The surface this binder covers is a helical, largely hydrophobic patch with polar and charged groups among its oily side chains. It belongs to a SKP1 component POZ domain-containing protein from Steinernema hermaphroditum. Every structure and binding effect here is a computed prediction and may be mistaken.

Target sequence: MAFYLLETSDKQILKISPEALKMSAVLKATLNFYEQMGDSNENRTLKLLEVDSRTATKIVEYCEKFHEKKAVQSYHDLPKEELAFFTMDFGDLVQFANAVNYLAIDKAFKHVCKYINYTYVRYKTTEEIRRTFFQ

Starting minibinder: MDFFDEFDDEDEVEELDDIIRDFYEFWGDGDFLVPFLIFLAKALKKGKSPKEIAKILKKIRENFNDVEQARDFLKFYLNR

Predicted complex (target, then binder):
């Protein structure tokens, strides 16, 4: 089984499977560009210029676990496994959301936004929302 | 550093609450509100003032009726 290497903004190296990598339109396009240039060695390293290793680890975990799952239309259809995955420090959750948006992992972005909405926004006062997002 | 530690003017807190309330009332679809909140928090962490954010959001509300276009513009503006 082939793996790709991701070099994070803080210079750490992570492995990602081809199936998980394809969740990212950005990384998929980068890989296609490298293949057009004839760069096809097995040590294929893609640089994540704006994503540190803490966040990248969570993104790889998400993509490895959920690449075969369909996008859902409602928070109530989010699988329990994704709800458990998103149960993390809010600052980390926002970093995850920003990074999956940057990497164009559309399913992850839609799902994390549904989670954030129902957990931190929908039933909260303006003051609670401000305290959560702008501490 | 803690973003809140840099945000210690009560007038600025009231202005930010007014912005959140206005956006919630105008575009009250939480699936679209959350991206705006995330991008706003990122901008404030980068040192943009609540007044700058309020001006941008006001212009977006006045010039866009399509929430997706408004969100994409805000994302582009705040990430440059």
């Amino acid at each position: 089984m082939a793996f790709y290497l991701l070099e994070t903004s803080d210079k750490q190296i992570l492995k990602i499977s081809p199936e998980a990598l394809k969740m990212s339109a950005v990384l998929k396009a980068t890989l296609n560009f490298y293949e057009q240039m004839g760069d096809s060695n097995e040590n294929r390293t893609l640089k994540l210029l704006e994503v540190d290793s803490r966040t990248a680890t969570k993104i790889v975990e998400y993509c490895e676990k959920f690449h075969e799952k369909k996008a859902v239309q409602s928070y109530h259809d989010l699988p329990k496994e994704e709800l458990a995955f998103f149960t993390m420090d809010f600052g980390d959750l926002v970093q995850f959301a920003n990074a999956v948006n940057y990497l164009a992992i559309d399913k992850a972005f839609k799902h994390v936004c549904k989670y954030i909405n129902y957990t931190y926004v929908r039933y909260k006062t303006t003051e609670e929302i401000r305290r959560t997002f702008f501490q | 550093m803690d973003f809140f530690d840099e945000f210690d003017d009560e007038d600025e807190v009231e202005e930010l609450d007014d912005i959140i309330r206005d956006f919630y009332e105008f575009w009250g679809d939480g699936d679209f509100l959350v991206p705006f909140l995330i991008f706003l928090a990122k901008a404030l962490k980068k040192g943009k003032s609540p007044k700058e954010i309020a001006k941008i959001l006001k212009k977006i509300r006045e010039n866009f009726n399509d929430v997706e276009q408004a969100r994409d513009f805000l994302k582009f503006y705040l990430n440059r």

Substitutions are always in the 80-residue binder, and residues numbered 90 or above are always the target's. Each step is compared with the working design, the best so far.

The first step combines Ile20Thr, Gly30Leu and Lys42Phe. Ile20, in the binder's first helix, rests against Thr126, Ile129, Arg130 and Phe134, while loop residue Gly30 grazes Asn117 and Lys42, in the second helix, grazes Asn98. Predicted binding is much weaker, with no reliable placement on the target. Smaller, polar threonine may fill the hydrophobic site poorly.

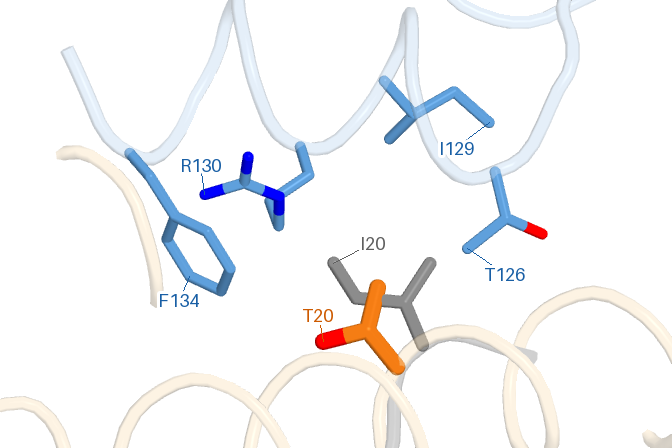
Ile20Thr beside Thr126, Ile129, Arg130 and Phe134, with the old side chain gray, the new one orange and target residues blue. Throughout, dashed lines are the polar contacts of just the one model drawn; the discussion ignores those that don't recur across predictions.

Next come Asp17Asn, Gly30Ala, Pro35Lys and Lys45Glu. Asp17 touches Thr126 and forms a salt bridge with Arg130, Pro35 lies against Phe109 and Cys113, and Lys45 has no lasting contact. The calculation strongly disfavors the set and leaves its position uncertain. Neutralizing Asp17 or putting a charge against Phe109 could each be costly.

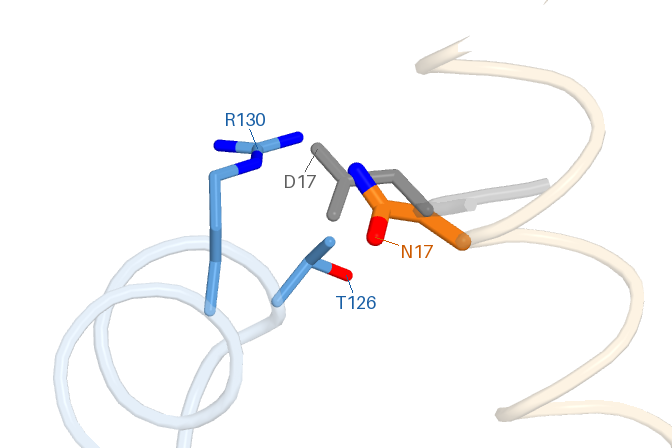
Asp17Asn near Thr126 and Arg130.

Step three makes Phe3Arg, Ile38Phe, Ala41Pro and Leu44Met. Phe3 has no steady partner, Ile38 brushes a hollow including Val94, Ala97, Ile116 and Phe133, and Ala41 and Leu44 meet Phe134. This variant underperforms badly in silico, without a dependable complex. Proline may distort the second helix, and phenylalanine may crowd the hollow.

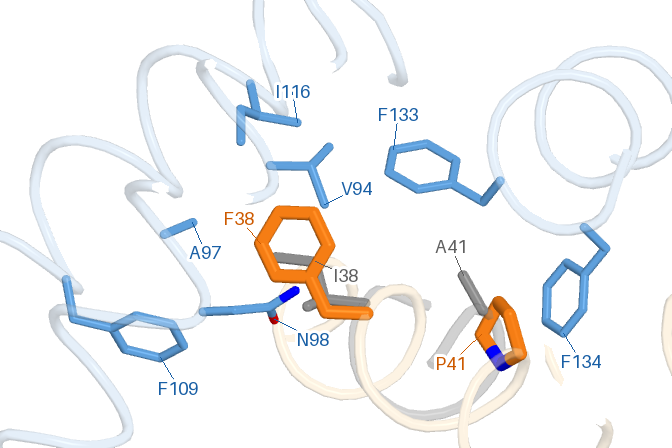
Ile38Phe and Ala41Pro with Val94, Ala97, Phe133 and Phe134.

Phe4Met, Asp31Gly and Ala41Glu follow. Phe4 holds no target contact, loop residue Asp31 forms a salt bridge with Lys114, and Ala41 faces Phe134. The result is predicted to bind far worse, and no convincing arrangement emerges. Glutamate is plausibly too large and too charged beside that ring.

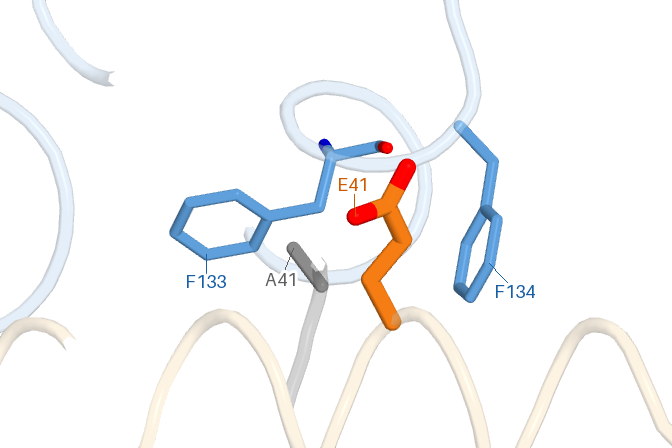
Ala41Glu beside Phe133 and Phe134.

Step five brings Asp5Gln, Asp31Gln, Ile38Tyr and Ala41Tyr, changing a noncontacting residue, the partner of Lys114 and the neighbors of Phe133 and Phe134. It is heavily disfavored by the calculation, which cannot seat it reliably. Tyrosines one helical turn apart may demand more room than the target offers.

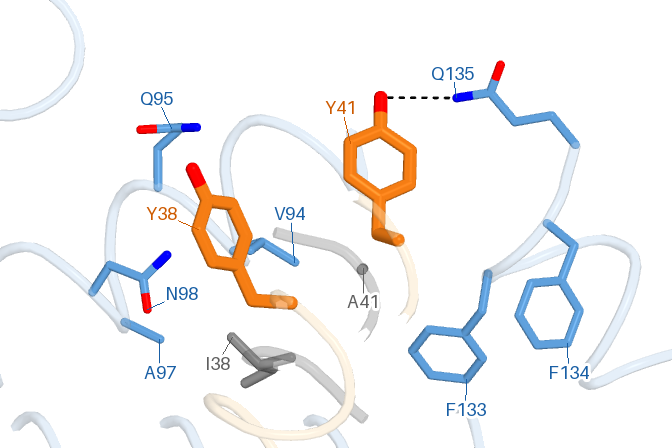
Ile38Tyr and Ala41Tyr near Val94, Asn98, Phe133 and Phe134.

Asp2Gln, Ile38Lys and Leu40Arg are tried together. Asp2 has no regular partner, Ile38 lines the hollow, and Leu40 leans on Phe134. Predicted binding is far weaker and the binding geometry unresolved. Burying positive charges on a hydrophobic surface would mean stripping away their water with little compensation.

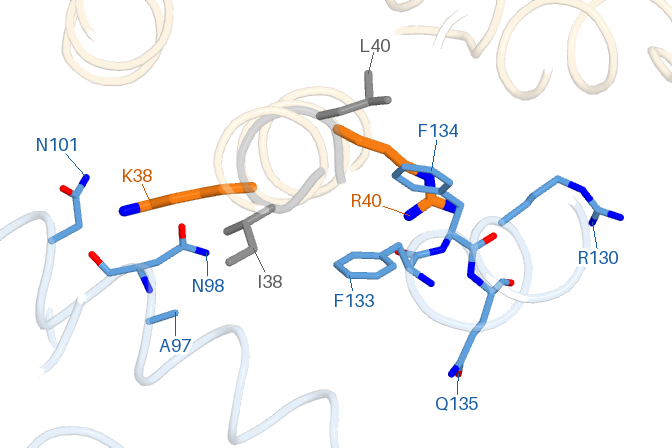
Ile38Lys and Leu40Arg near Asn98, Phe133 and Phe134, with the variant superimposed on the earlier design's pose.

Step seven joins Phe3Met, Ile20Leu and Asp31Gly, replacing a noncontacting ring, the side chain between Thr126 and Phe134, and the Lys114 partner. The design underperforms in silico, again without a trustworthy placement. Leucine keeps isoleucine's size but branches differently, so shape may matter at position 20, although the loop change could also contribute.

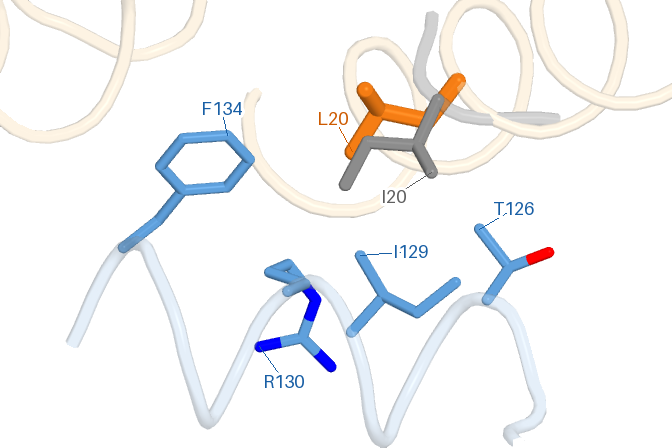
Ile20Leu among Thr126, Ile129, Arg130 and Phe134.

Then come Val13Asn, Leu57Phe and Phe73Leu. Val13, in the first helix, touches Arg130, while the others sit in the third and fourth helices without steady target contacts. The calculation favors this combination, and it becomes the working design. Asn13 keeps the contact and adds a hydrogen bond to Arg130. An amide suits arginine's hydrogen-bond donors, though the other substitutions might help through the fold.

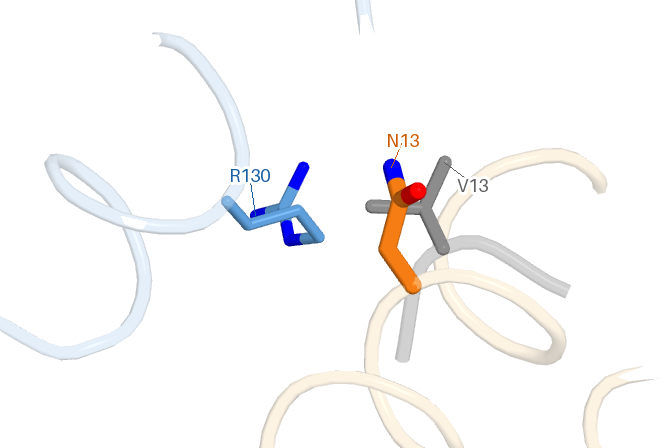
Val13Asn beside Arg130.

Step nine applies Asn13Glu, Asp17Leu and Asp31Tyr to the polar partners of Arg130 and Lys114. The variant is predicted to bind much worse, with no clear position on the target. Leucine cannot form a salt bridge, and glutamate at position 13 may be unable to compensate.

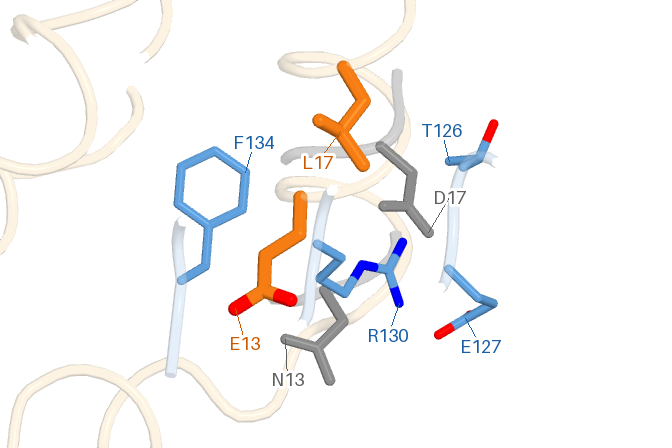
Asp17Leu and Asn13Glu near Thr126, Glu127, Arg130 and Phe134.

Asp17Ala, Leu37Lys, Phe39Ala and Leu40Ala come next. Asp17 pairs with Arg130, Leu37 covers Ile129 and Phe133, Phe39 skims Asn101 and Phe109, and Leu40 meets Phe134. In silico, the set underperforms by a wide margin and yields no credible complex. It removes a salt bridge, trims hydrophobic surface and adds a charge to the central patch, any of which might be responsible.

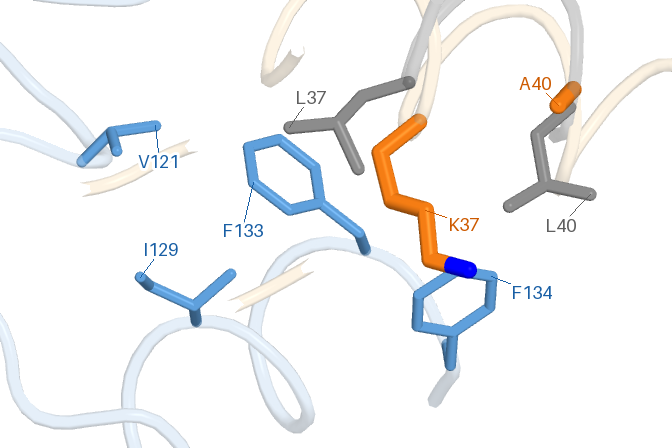
Leu37Lys and Leu40Ala near Val121, Ile129, Phe133 and Phe134.

Step eleven tests Asn13Glu, Val34Ile and Phe39Tyr. Asn13 hydrogen-bonds to Arg130, Val34 nestles against Cys113, Ile116 and Asn117, and Phe39 lightly meets Asn101 and Phe109. Predicted binding is weaker. Glu13 now forms a salt bridge with Arg130, Ile34 additionally reaches Val121, and Tyr39 has no steady contact. These contacts do not readily explain the decline, a reminder that added interactions need not help.

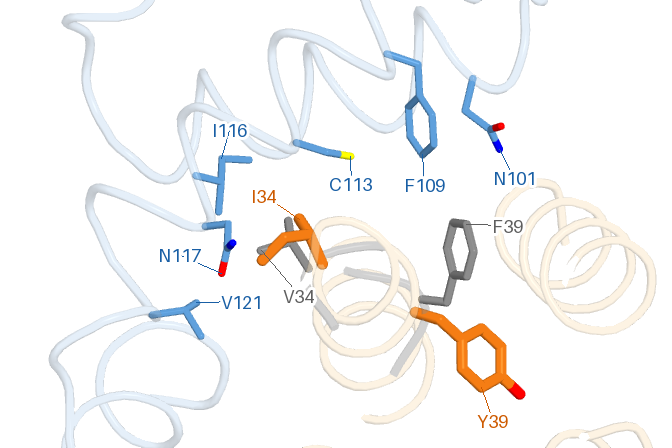
Val34Ile and Phe39Tyr with Asn101, Phe109, Cys113, Ile116, Asn117 and Val121.

Leu16Ile, Asp17Glu, Val34Met and Phe39Tyr follow, altering neighbors of Arg130, Cys113 and Phe109. The calculation strongly disfavors them and settles on no reliable arrangement. Glutamate preserves the charge at position 17 but lengthens its reach, and methionine may overfill valine's site.

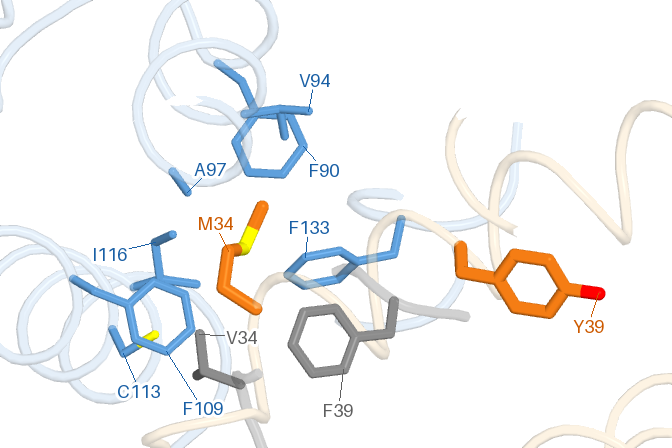
Val34Met and Phe39Tyr near Phe109, Cys113, Ile116 and Phe133.

Step thirteen combines Glu15Val, Asp31Glu, Leu33Phe and Ile38Leu. Glu15 has no steady partner, Asp31 pairs with Lys114, Leu33 grazes Val121, and Ile38 sits loosely by Ala97, Ile116 and Phe133. This variant outperforms the working design in silico and replaces it. Phe33 now rests firmly on Val121, and Leu38 on Val94 and Phe133, so closer hydrophobic packing is a likely reason. Neither Val15 nor Glu31 holds a contact, suggesting that the Lys114 salt bridge is dispensable.

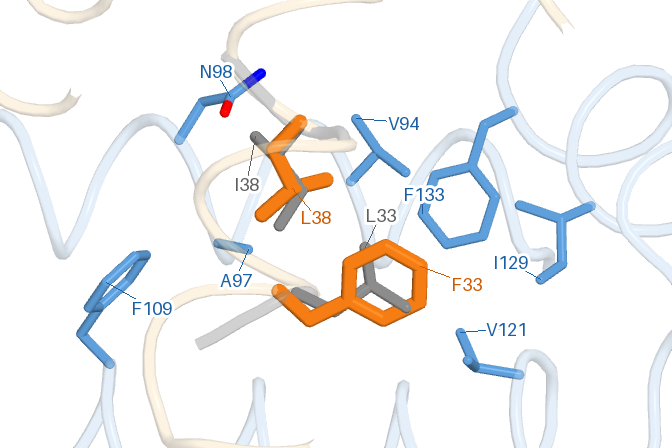
Ile38Leu and Leu33Phe with Val94, Val121, Ile129 and Phe133.

Next are Leu16Phe, Val34Leu and Leu40Tyr. Leu16 touches Arg130 and Phe134, Val34 sits by Cys113, Ile116 and Asn117, and Leu40 adjoins Phe134. They leave the design predicted to bind far worse, its placement in doubt. Each enlarges a side chain already in contact, so crowding is plausible.

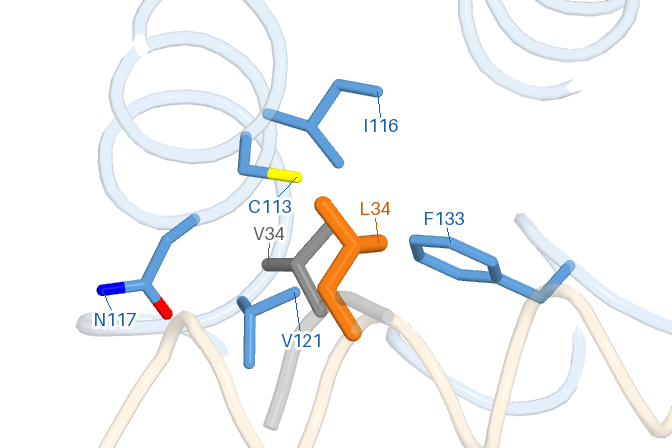
Val34Leu near Cys113, Ile116, Asn117, Val121 and Phe133.

Step fifteen makes Leu16Arg, Leu40Ile, Ala41Ile and Lys42Arg. The first three positions surround Phe134, with Leu16 also touching Arg130, while Lys42 currently has no steady partner. Predicted binding is much weaker. Arg16 and Ile40 retain their positions' contacts, and Arg42 gains none. Ile41 reaches Phe90, Val94 and Phe133 instead of Phe134, while Leu38 loses Phe133. The larger residue may displace its neighbor, and Arg16 may repel Arg130.

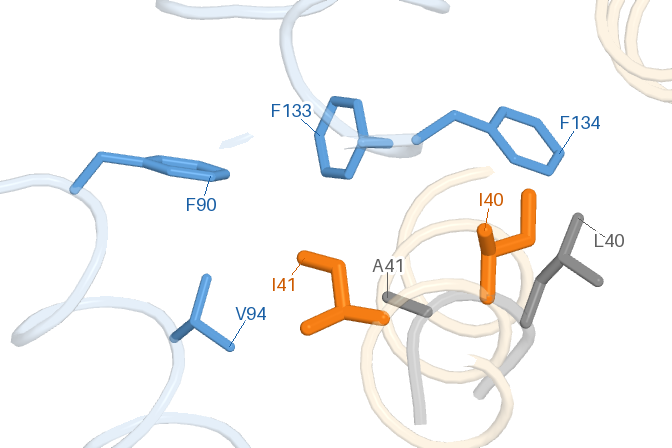
Ala41Ile and Leu40Ile with Phe90, Val94, Phe133 and Phe134.

Step sixteen introduces Phe3Glu, Ala41Gly and Phe76Glu. Ala41 lies against Phe134, and neither phenylalanine steadily touches the target. The set is favored by the calculation and is kept. Gly41 only brushes Phe134, and neither glutamate gains a partner. Removing a methyl group may ease a tight fit, consistent with the setbacks accompanying every larger residue here, but the glutamates could contribute indirectly.

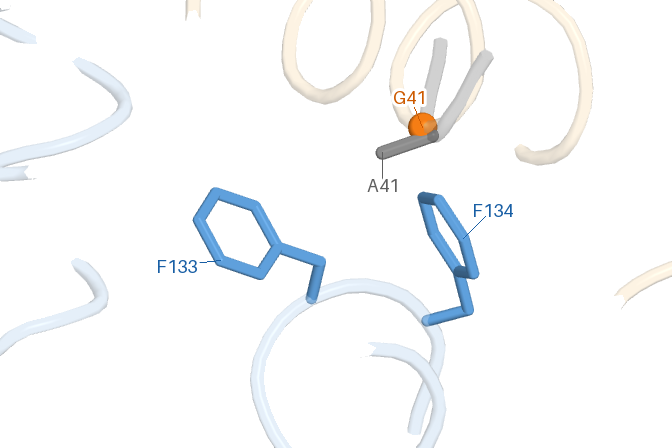
Ala41Gly beside Phe133 and Phe134.

This design, carrying the substitutions from steps eight, thirteen and sixteen, is the best overall. It is predicted to bind far better than the start, with a confidently modelled interface.

Final sequence: MDEFDEFDDEDENEVLDDIIRDFYEFWGDGEFFVPFLLFLGKALKKGKSPKEIAKIFKKIRENFNDVEQARDLLKEYLNR

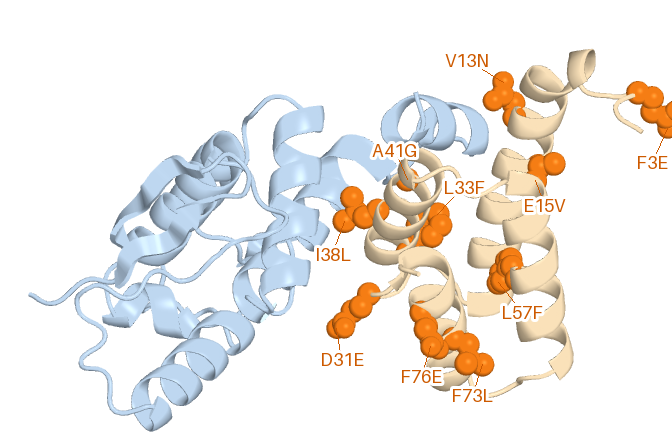
The final complex, with the target pale blue, the binder pale orange and side chains that differ from the start as orange spheres.

Because substitutions came in groups, individual preferences remain inferences. On the binder's first helix, the predictions favor surrounding the target's Arg130 with hydrogen-bonding Asn13, hydrophobic Leu16 and short, acidic Asp17, while Ile20 fits among Thr126, Ile129 and Phe134. On the second helix, they favor aromatic Phe33 against Val121 and Ile129, compact Val34 and Pro35 around Cys113, Leu37 and Leu38 against Phe133, and Leu40 and Leu44 against Phe134, with Lys42 touching Asn98 and minimal bulk at position 41. They argue against charges in the hydrophobic patch, replacing Asp17 or Ile20, aromatic rings at position 38, and enlarging position 34 or 41.